# Interface edits in a minibinder against 3-dehydroquinate dehydratase

Target, 3-dehydroquinate dehydratase: MNKSIFILNGPNLNLLGQREPEIYGYDTLDMIRERCAARANALGETIEFRQSNHEGALVESVHEARDVASGIIINPAGYTFTSVALMDALKMFNGPKIELHISNVHKREPVYHKSLMSAVVTGLVVGFGAYGYEMAVDAMHYLCDEEA

Starting binder, 92 residues: SNSRPGRKEVELISLDGTKKIIAVLKLIRDPDGNIYVLVFGRLKGKKKVSIMAAVEYDAEKDELFMNISAPEGLEVDEKQLERAVREFLAEQ

Structure prediction before any mutation:
Amino acid sequence: MNKSIFILNGPNLNLLGQREPEIYGYDTLDMIRERCAARANALGETIEFRQSNHEGALVESVHEARDVASGIIINPAGYTFTSVALMDALKMFNGPKIELHISNVHKREPVYHKSLMSAVVTGLVVGFGAYGYEMAVDAMHYLCDEEA
Amino acid sequence: SNSRPGRKEVELISLDGTKKIIAVLKLIRDPDGNIYVLVFGRLKGKKKVSIMAAVEYDAEKDELFMNISAPEGLEVDEKQLERAVREFLAEQ
């Protein structure tokens, strides 16, 4: 049974490398996908990497993950503070869930206590730039592999 | 101690002093050689593991930048956590 780590990306992340590079860096989402795939493969994992500006598409990806994913890493972007629908979908996924944000003003990184997702996720990776994705893959591997 | 290169298990005390937490610290280096530590934790005797913190270490300034995200029940005093991370890094 070969389940994948789902890496889901919310609105506007398809423009990484173009928008506000002094904040989000110059790495494109494709470069991040490639690095996540390489890191996952080194750990014996596979990934499913998606982006959508559409809330419903993200919700449906979370639904699909219930059947085929070992865990979910999600950068909800603009839906972080607004999407009850996405939060409810995540709540119904029984595996590990990591909320991820690129915002790499790491000395000033936002406190995500207001995030709707924080109430339903297993952990948070915030403010490490694009490398936060690879950190999240490492963390997800640990969480999925951990046995009491 | 359950220590290996790049990984260590330690016991911490919850913020309110009433619970023991089993924490696992894991060293991560990015391709540029920057040093990070992921901290996972669970209540002693329980199976559910969460992320407690992600930490960046600035070796030039000897400073830690800790993003603490421990869920309710796994909260620890920040100084206790920092001490555990620094001891772990010193052993690497």

The target site was a largely hydrophobic surface, comprising a strand (Gly123 to Val126), the loop residue Phe128 and a helix bearing Tyr131, Met135, Asp138, Ala139, Tyr142 and Leu143. The binder covered it with strands 2 to 5 and their loops. All structures and all effects on binding were computed predictions rather than measurements. Each trial was made on the running best, initially the starting binder, and compared with it.

## Trial 1: F40I

F40I was predicted to bind far worse. On binder strand 3, Phe40 had spanned target Ala139, Tyr142 and Leu143, whereas isoleucine reached only Leu143. The binder shifted, losing the salt bridge from its Lys26 to target Asp138 and the backbone hydrogen bond from its Ile51 to target Thr122. The smaller, branched side chain probably covered too little of the helix.

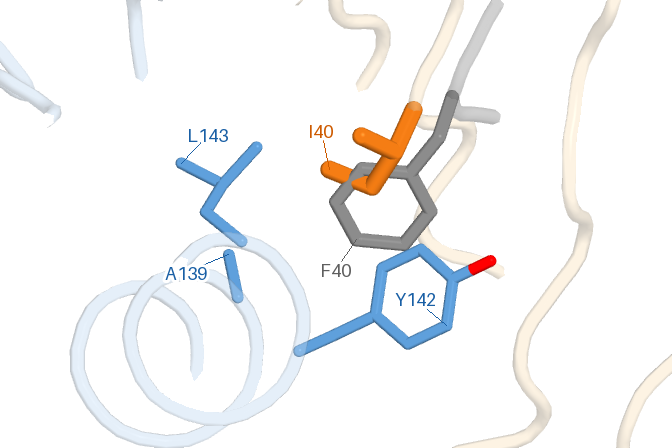
F40I beside target Ala139, Tyr142 and Leu143, with the old side chain gray, the new one orange and target residues blue. Only one of the repeated predictions is pictured each time, with dashes for its possible hydrogen bonds; some don't hold up in repeat predictions, and the text doesn't count them.

## Trial 2: Y36L

Y36L was predicted to weaken binding greatly. Binder Tyr36, on strand 3, had rested against target Phe128, Tyr131 and Met135, and the leucine variant could not be placed reliably. Hydrophobicity alone seemed insufficient where a flat ring could meet two aromatic residues and a methionine.

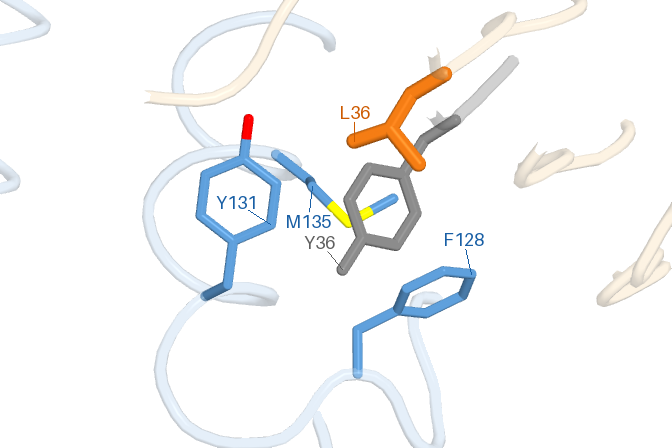
Y36L with target Phe128, Tyr131 and Met135.

## Trial 3: L38K+S69A

L38K+S69A underperformed by a wide margin in silico. Binder Leu38 (strand 3) had contacted target Ala139, and binder Ser69 (strand 5) target Leu124, but the variant had no dependable binding arrangement. Burying a charged lysine was a plausible cause, although neither edit was tested alone.

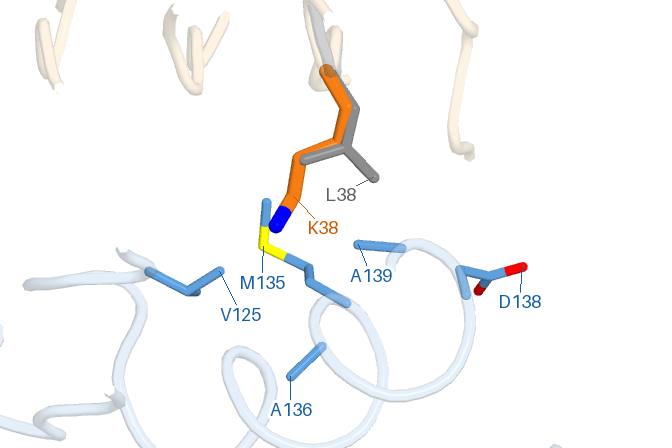
L38K, overlaid on the earlier design's pose, with target Val125, Met135, Ala136, Asp138 and Ala139.

## Trial 4: D30L+F40I

Predicted binding was weaker with D30L+F40I. Binder Leu30, on strand 2, touched target Tyr131 as the aspartate had. Binder Ile40 met target Tyr142, Leu143 and Glu146 but missed Ala139. The pose again shifted and the salt bridge to target Asp138 broke, which pointed to F40I as a continuing liability.

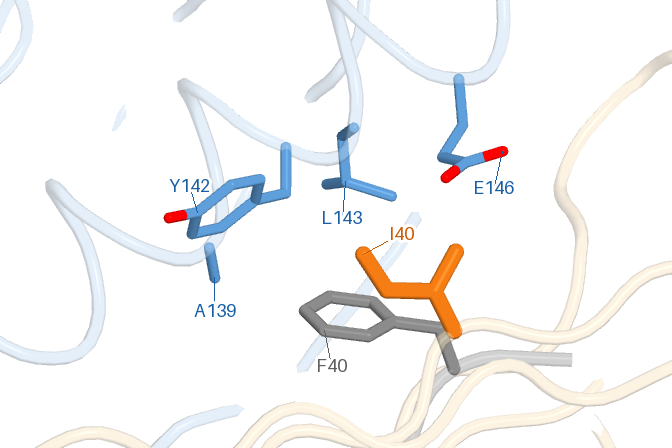
F40I with target Ala139, Tyr142, Leu143 and Glu146.

## Trial 5: K26H+P31I

K26H+P31I was predicted to bind much worse. Binder Lys26 (strand 2) had paired with target Asp138, and the binder's loop residue Pro31 had lain against target Tyr131. The variant's placement was uncertain. Histidine, shorter and mostly neutral, would be a poor salt-bridge partner, but removing proline might also have loosened the loop.

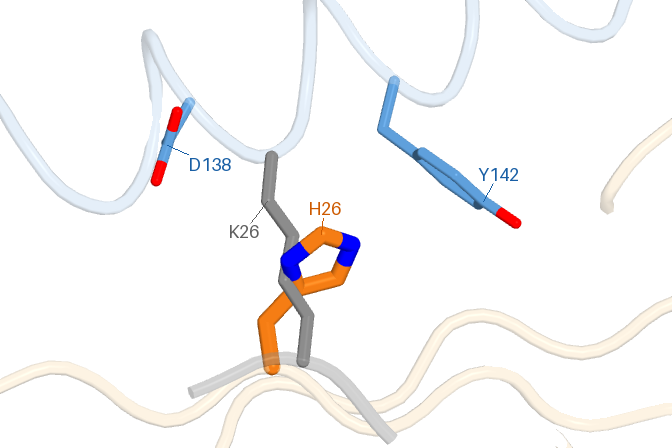
K26H near target Asp138 and Tyr142.

## Trial 6: Y36R+V49A

With Y36R+V49A, predicted binding was far weaker. Binder Tyr36 had engaged target Phe128, Tyr131 and Met135, while Val49, in a binder loop, had touched target Leu143. No trustworthy complex emerged. Either a charge among nonpolar residues or the shortened loop side chain could have contributed, and the starting binder remained the running best.

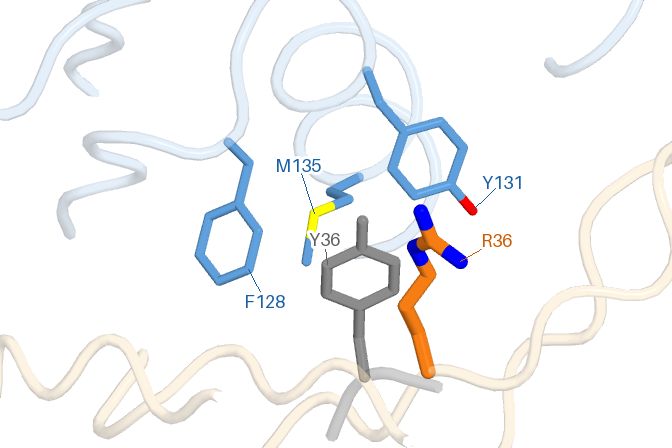
Y36R facing target Phe128, Tyr131 and Met135.

## Trial 7: E56K

E56K was predicted to strengthen binding and was carried forward. On binder strand 4, Glu56 had only grazed target Phe128, whereas lysine packed against it. Its long aliphatic chain and positive charge probably suited the ring better than a carboxylate did. The gain came despite a lost contact between binder Phe65 and target Lys107.

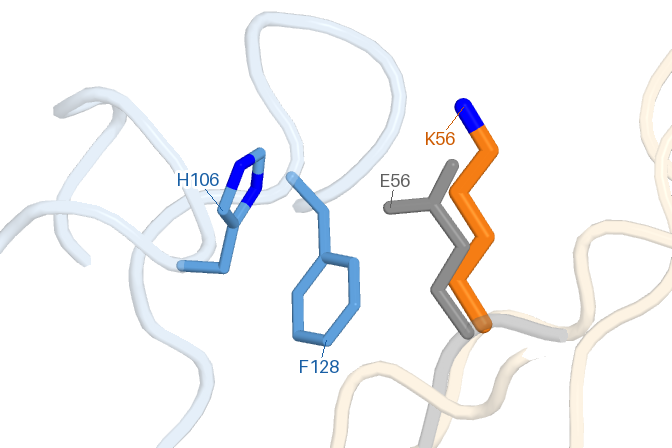
E56K beside target His106 and Phe128.

## Trial 8: F65N+N67G

F65N+N67G underperformed the running best in silico. On binder strand 5, Phe65 had by now settled against target His106, while its replacement merely brushed target Phe128. Binder Asn67 had contacted that ring and hydrogen-bonded to the backbone of target Val126, but glycine made no lasting contact. Either loss could have mattered.

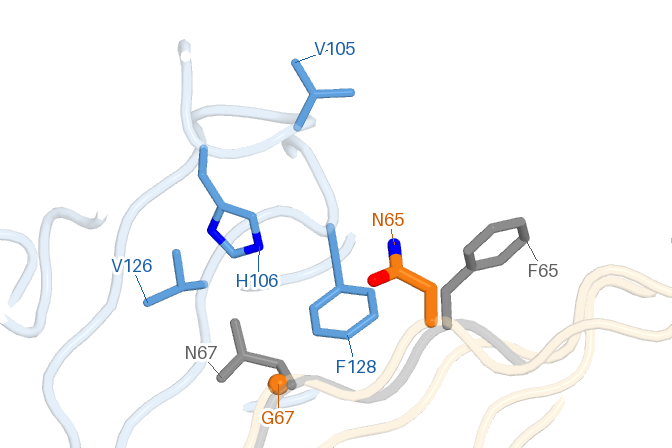
F65N+N67G with target Val105, His106, Val126 and Phe128.

## Trial 9: K56Y

K56Y was predicted to bind worse. Tyrosine still lay against target Phe128, and binder Asn67 gained packing with target Val126, so the contacts did not explain the decline. Lysine's advantage over both glutamate and tyrosine suggested that positive charge helped here.

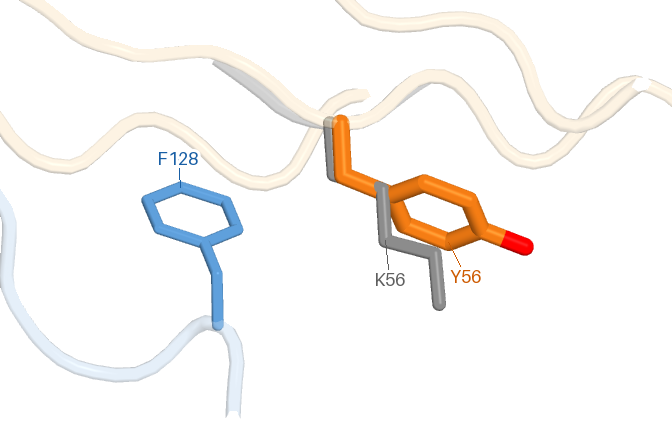
K56Y next to target Phe128.

## Trial 10: I28H+P31I

I28H+P31I left predicted binding about the same and was not kept. Binder Ile28, on strand 2, had touched target Tyr131, Met135 and Asp138; histidine gave up Met135 but hydrogen-bonded to Asp138. Binder residue 31 lost its faint contact with target Tyr131. Elsewhere, packing was redistributed and the backbone hydrogen bond to target Thr122 disappeared, so gains and losses may have cancelled.

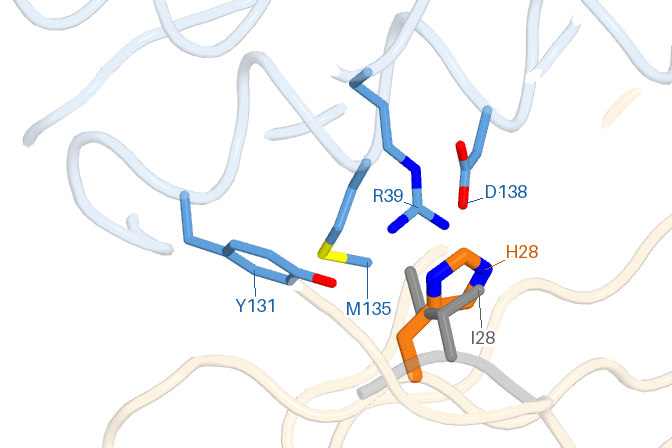
I28H among target Arg39, Tyr131, Met135 and Asp138.

## Trial 11: P31R+Y36F

P31R+Y36F outperformed the running best in silico, and both edits were retained. Binder Phe36 kept the contacts with target Phe128, Tyr131 and Met135, which evidently needed no hydroxyl. Where proline had skimmed target Tyr131, binder Arg31 lay against target Arg35 despite their like charges. The added packing or the less polar ring may have helped, but the edits were not separated.

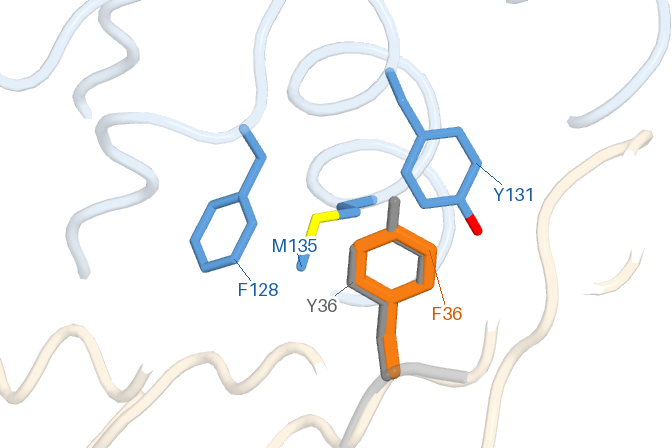
Y36F with target Phe128, Tyr131 and Met135.

## Trial 12: F36R

F36R was predicted to weaken binding sharply. Arginine still reached target Tyr131 and Met135, but both it and binder Asn67 lost contact with target Phe128. Together with Y36L, this suggested that binder position 36 needed an aromatic ring.

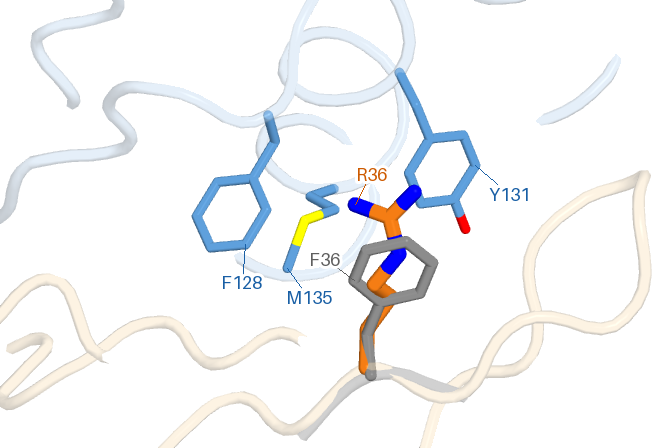
F36R beside target Phe128, Tyr131 and Met135.

## Trial 13: R7E

Predicted binding was essentially unchanged by R7E, which was not adopted. Arg7, on binder strand 1, had made marginal contact with target Tyr142 and Glu146, and glutamate only grazed Tyr142. Binder Lys26 also lost its packing against that tyrosine. Position 7 appeared too peripheral for its charge to matter much.

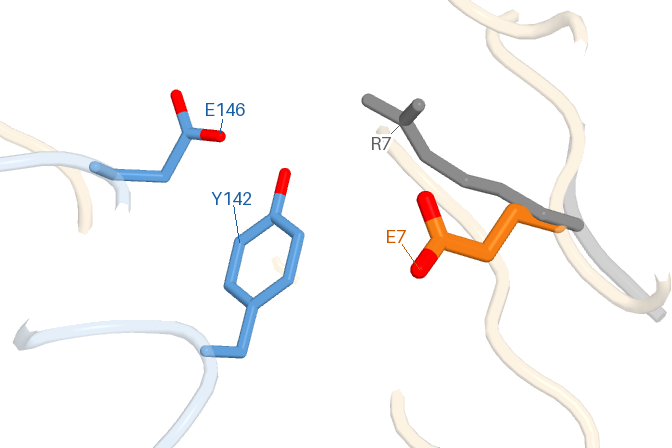
R7E near target Tyr142 and Glu146.

## Trial 14: I28L

I28L was predicted to bind better and gave the new running best. Binder Ile28 had contacted target Tyr131 and Met135, whereas leucine met Met135 and Asp138. The pose shifted, bringing binder Leu38 against target Met135 and binder Met52 against target Gly123 and Ala139. Binder Ile51 lost its contact with target Ile98 and its backbone hydrogen bond to target Thr122. Moving the side-chain branch outward may have let the sheet settle more favorably.

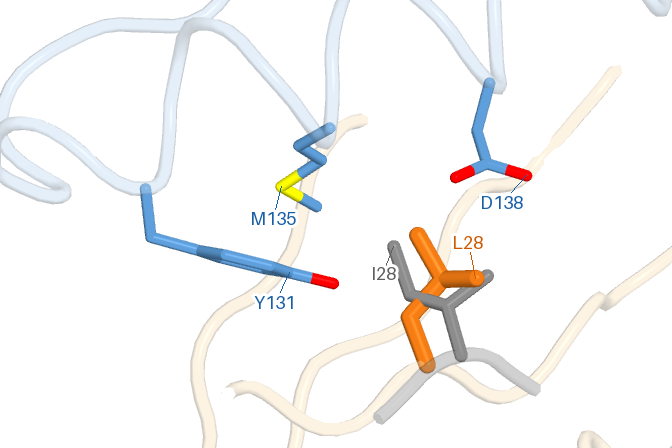
I28L with target Tyr131, Met135 and Asp138.

## Trial 15: V24T

V24T roughly matched the running best in silico and was not carried forward. On binder strand 2, threonine preserved valine's packing against target Tyr142 and added a hydrogen bond to it. The cost of stripping water from the new hydroxyl may have offset that bond.

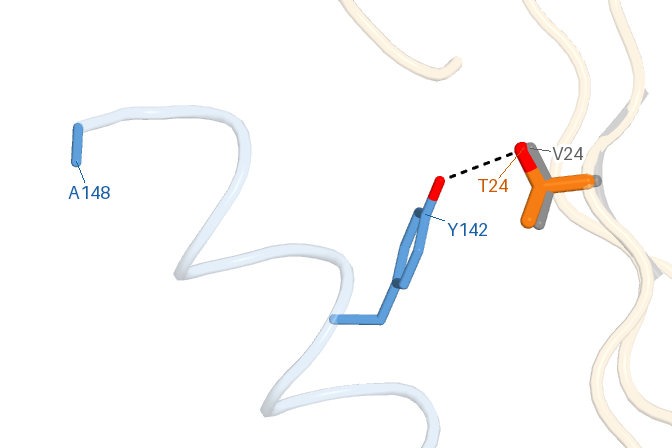
V24T beside target Tyr142 and Ala148.

## Trial 16: A54M

A54M gave weaker predicted binding. Ala54, on binder strand 4, had touched target Val125, and methionine also reached target Phe128 and Met135. However, binder Phe40, Met52 and Asn67 lost contact with target Leu143, Ala139 and Leu124, respectively. Although other contacts formed, the extra bulk probably disturbed the surrounding fit.

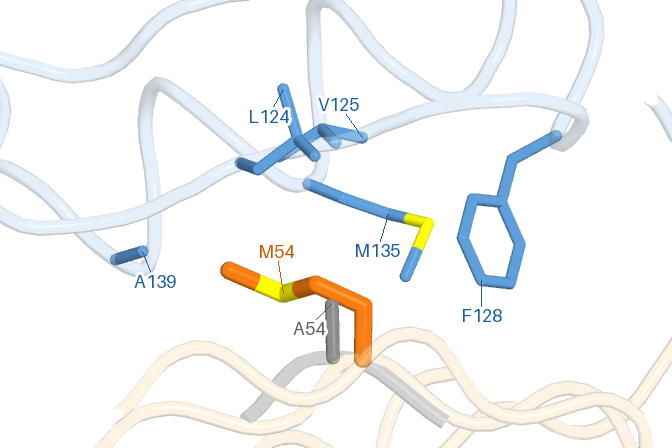
A54M among target Leu124, Val125, Phe128, Met135 and Ala139.

## The design with I28L+P31R+Y36F+E56K

The overall best design carried I28L+P31R+Y36F+E56K and was predicted to bind far better than the starting binder, with a confidently modelled interface.

Final sequence: SNSRPGRKEVELISLDGTKKIIAVLKLLRDRDGNIFVLVFGRLKGKKKVSIMAAVKYDAEKDELFMNISAPEGLEVDEKQLERAVREFLAEQ

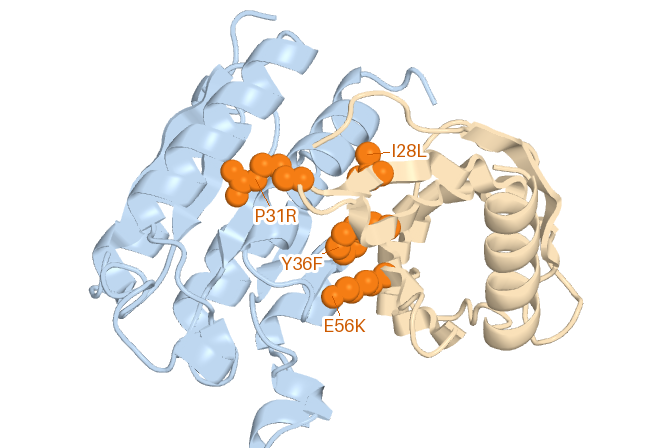
The whole final complex, with the target pale blue, the binder pale orange and the side chains that differ from the start as orange spheres.

The predictions favored a hydrophobic sheet face with two aromatic anchors: binder position 36 against target Phe128, Tyr131 and Met135, and binder Phe40 against target Ala139, Tyr142 and Leu143. Leucines at binder positions 28 and 38 covered the helix between them, and a small side chain suited position 54. Around this core, the favored design placed its Lys26 by target Asp138, its Lys56 on target Phe128, and its Asn67 and Ser69 in hydrogen bonds with the target strand's backbone. Binder positions 26, 31, 38, 67 and 69 were edited only in pairs, so their individual preferences remained less certain.

The predictions disfavored leucine or arginine at binder position 36, isoleucine at 40, methionine at 54, and glutamate or tyrosine at 56. They also disfavored paired edits that put a charge at 38, removed Lys26 or trimmed Phe65 and Asn67. Extra contacts or hydrogen bonds did not by themselves ensure stronger predicted binding.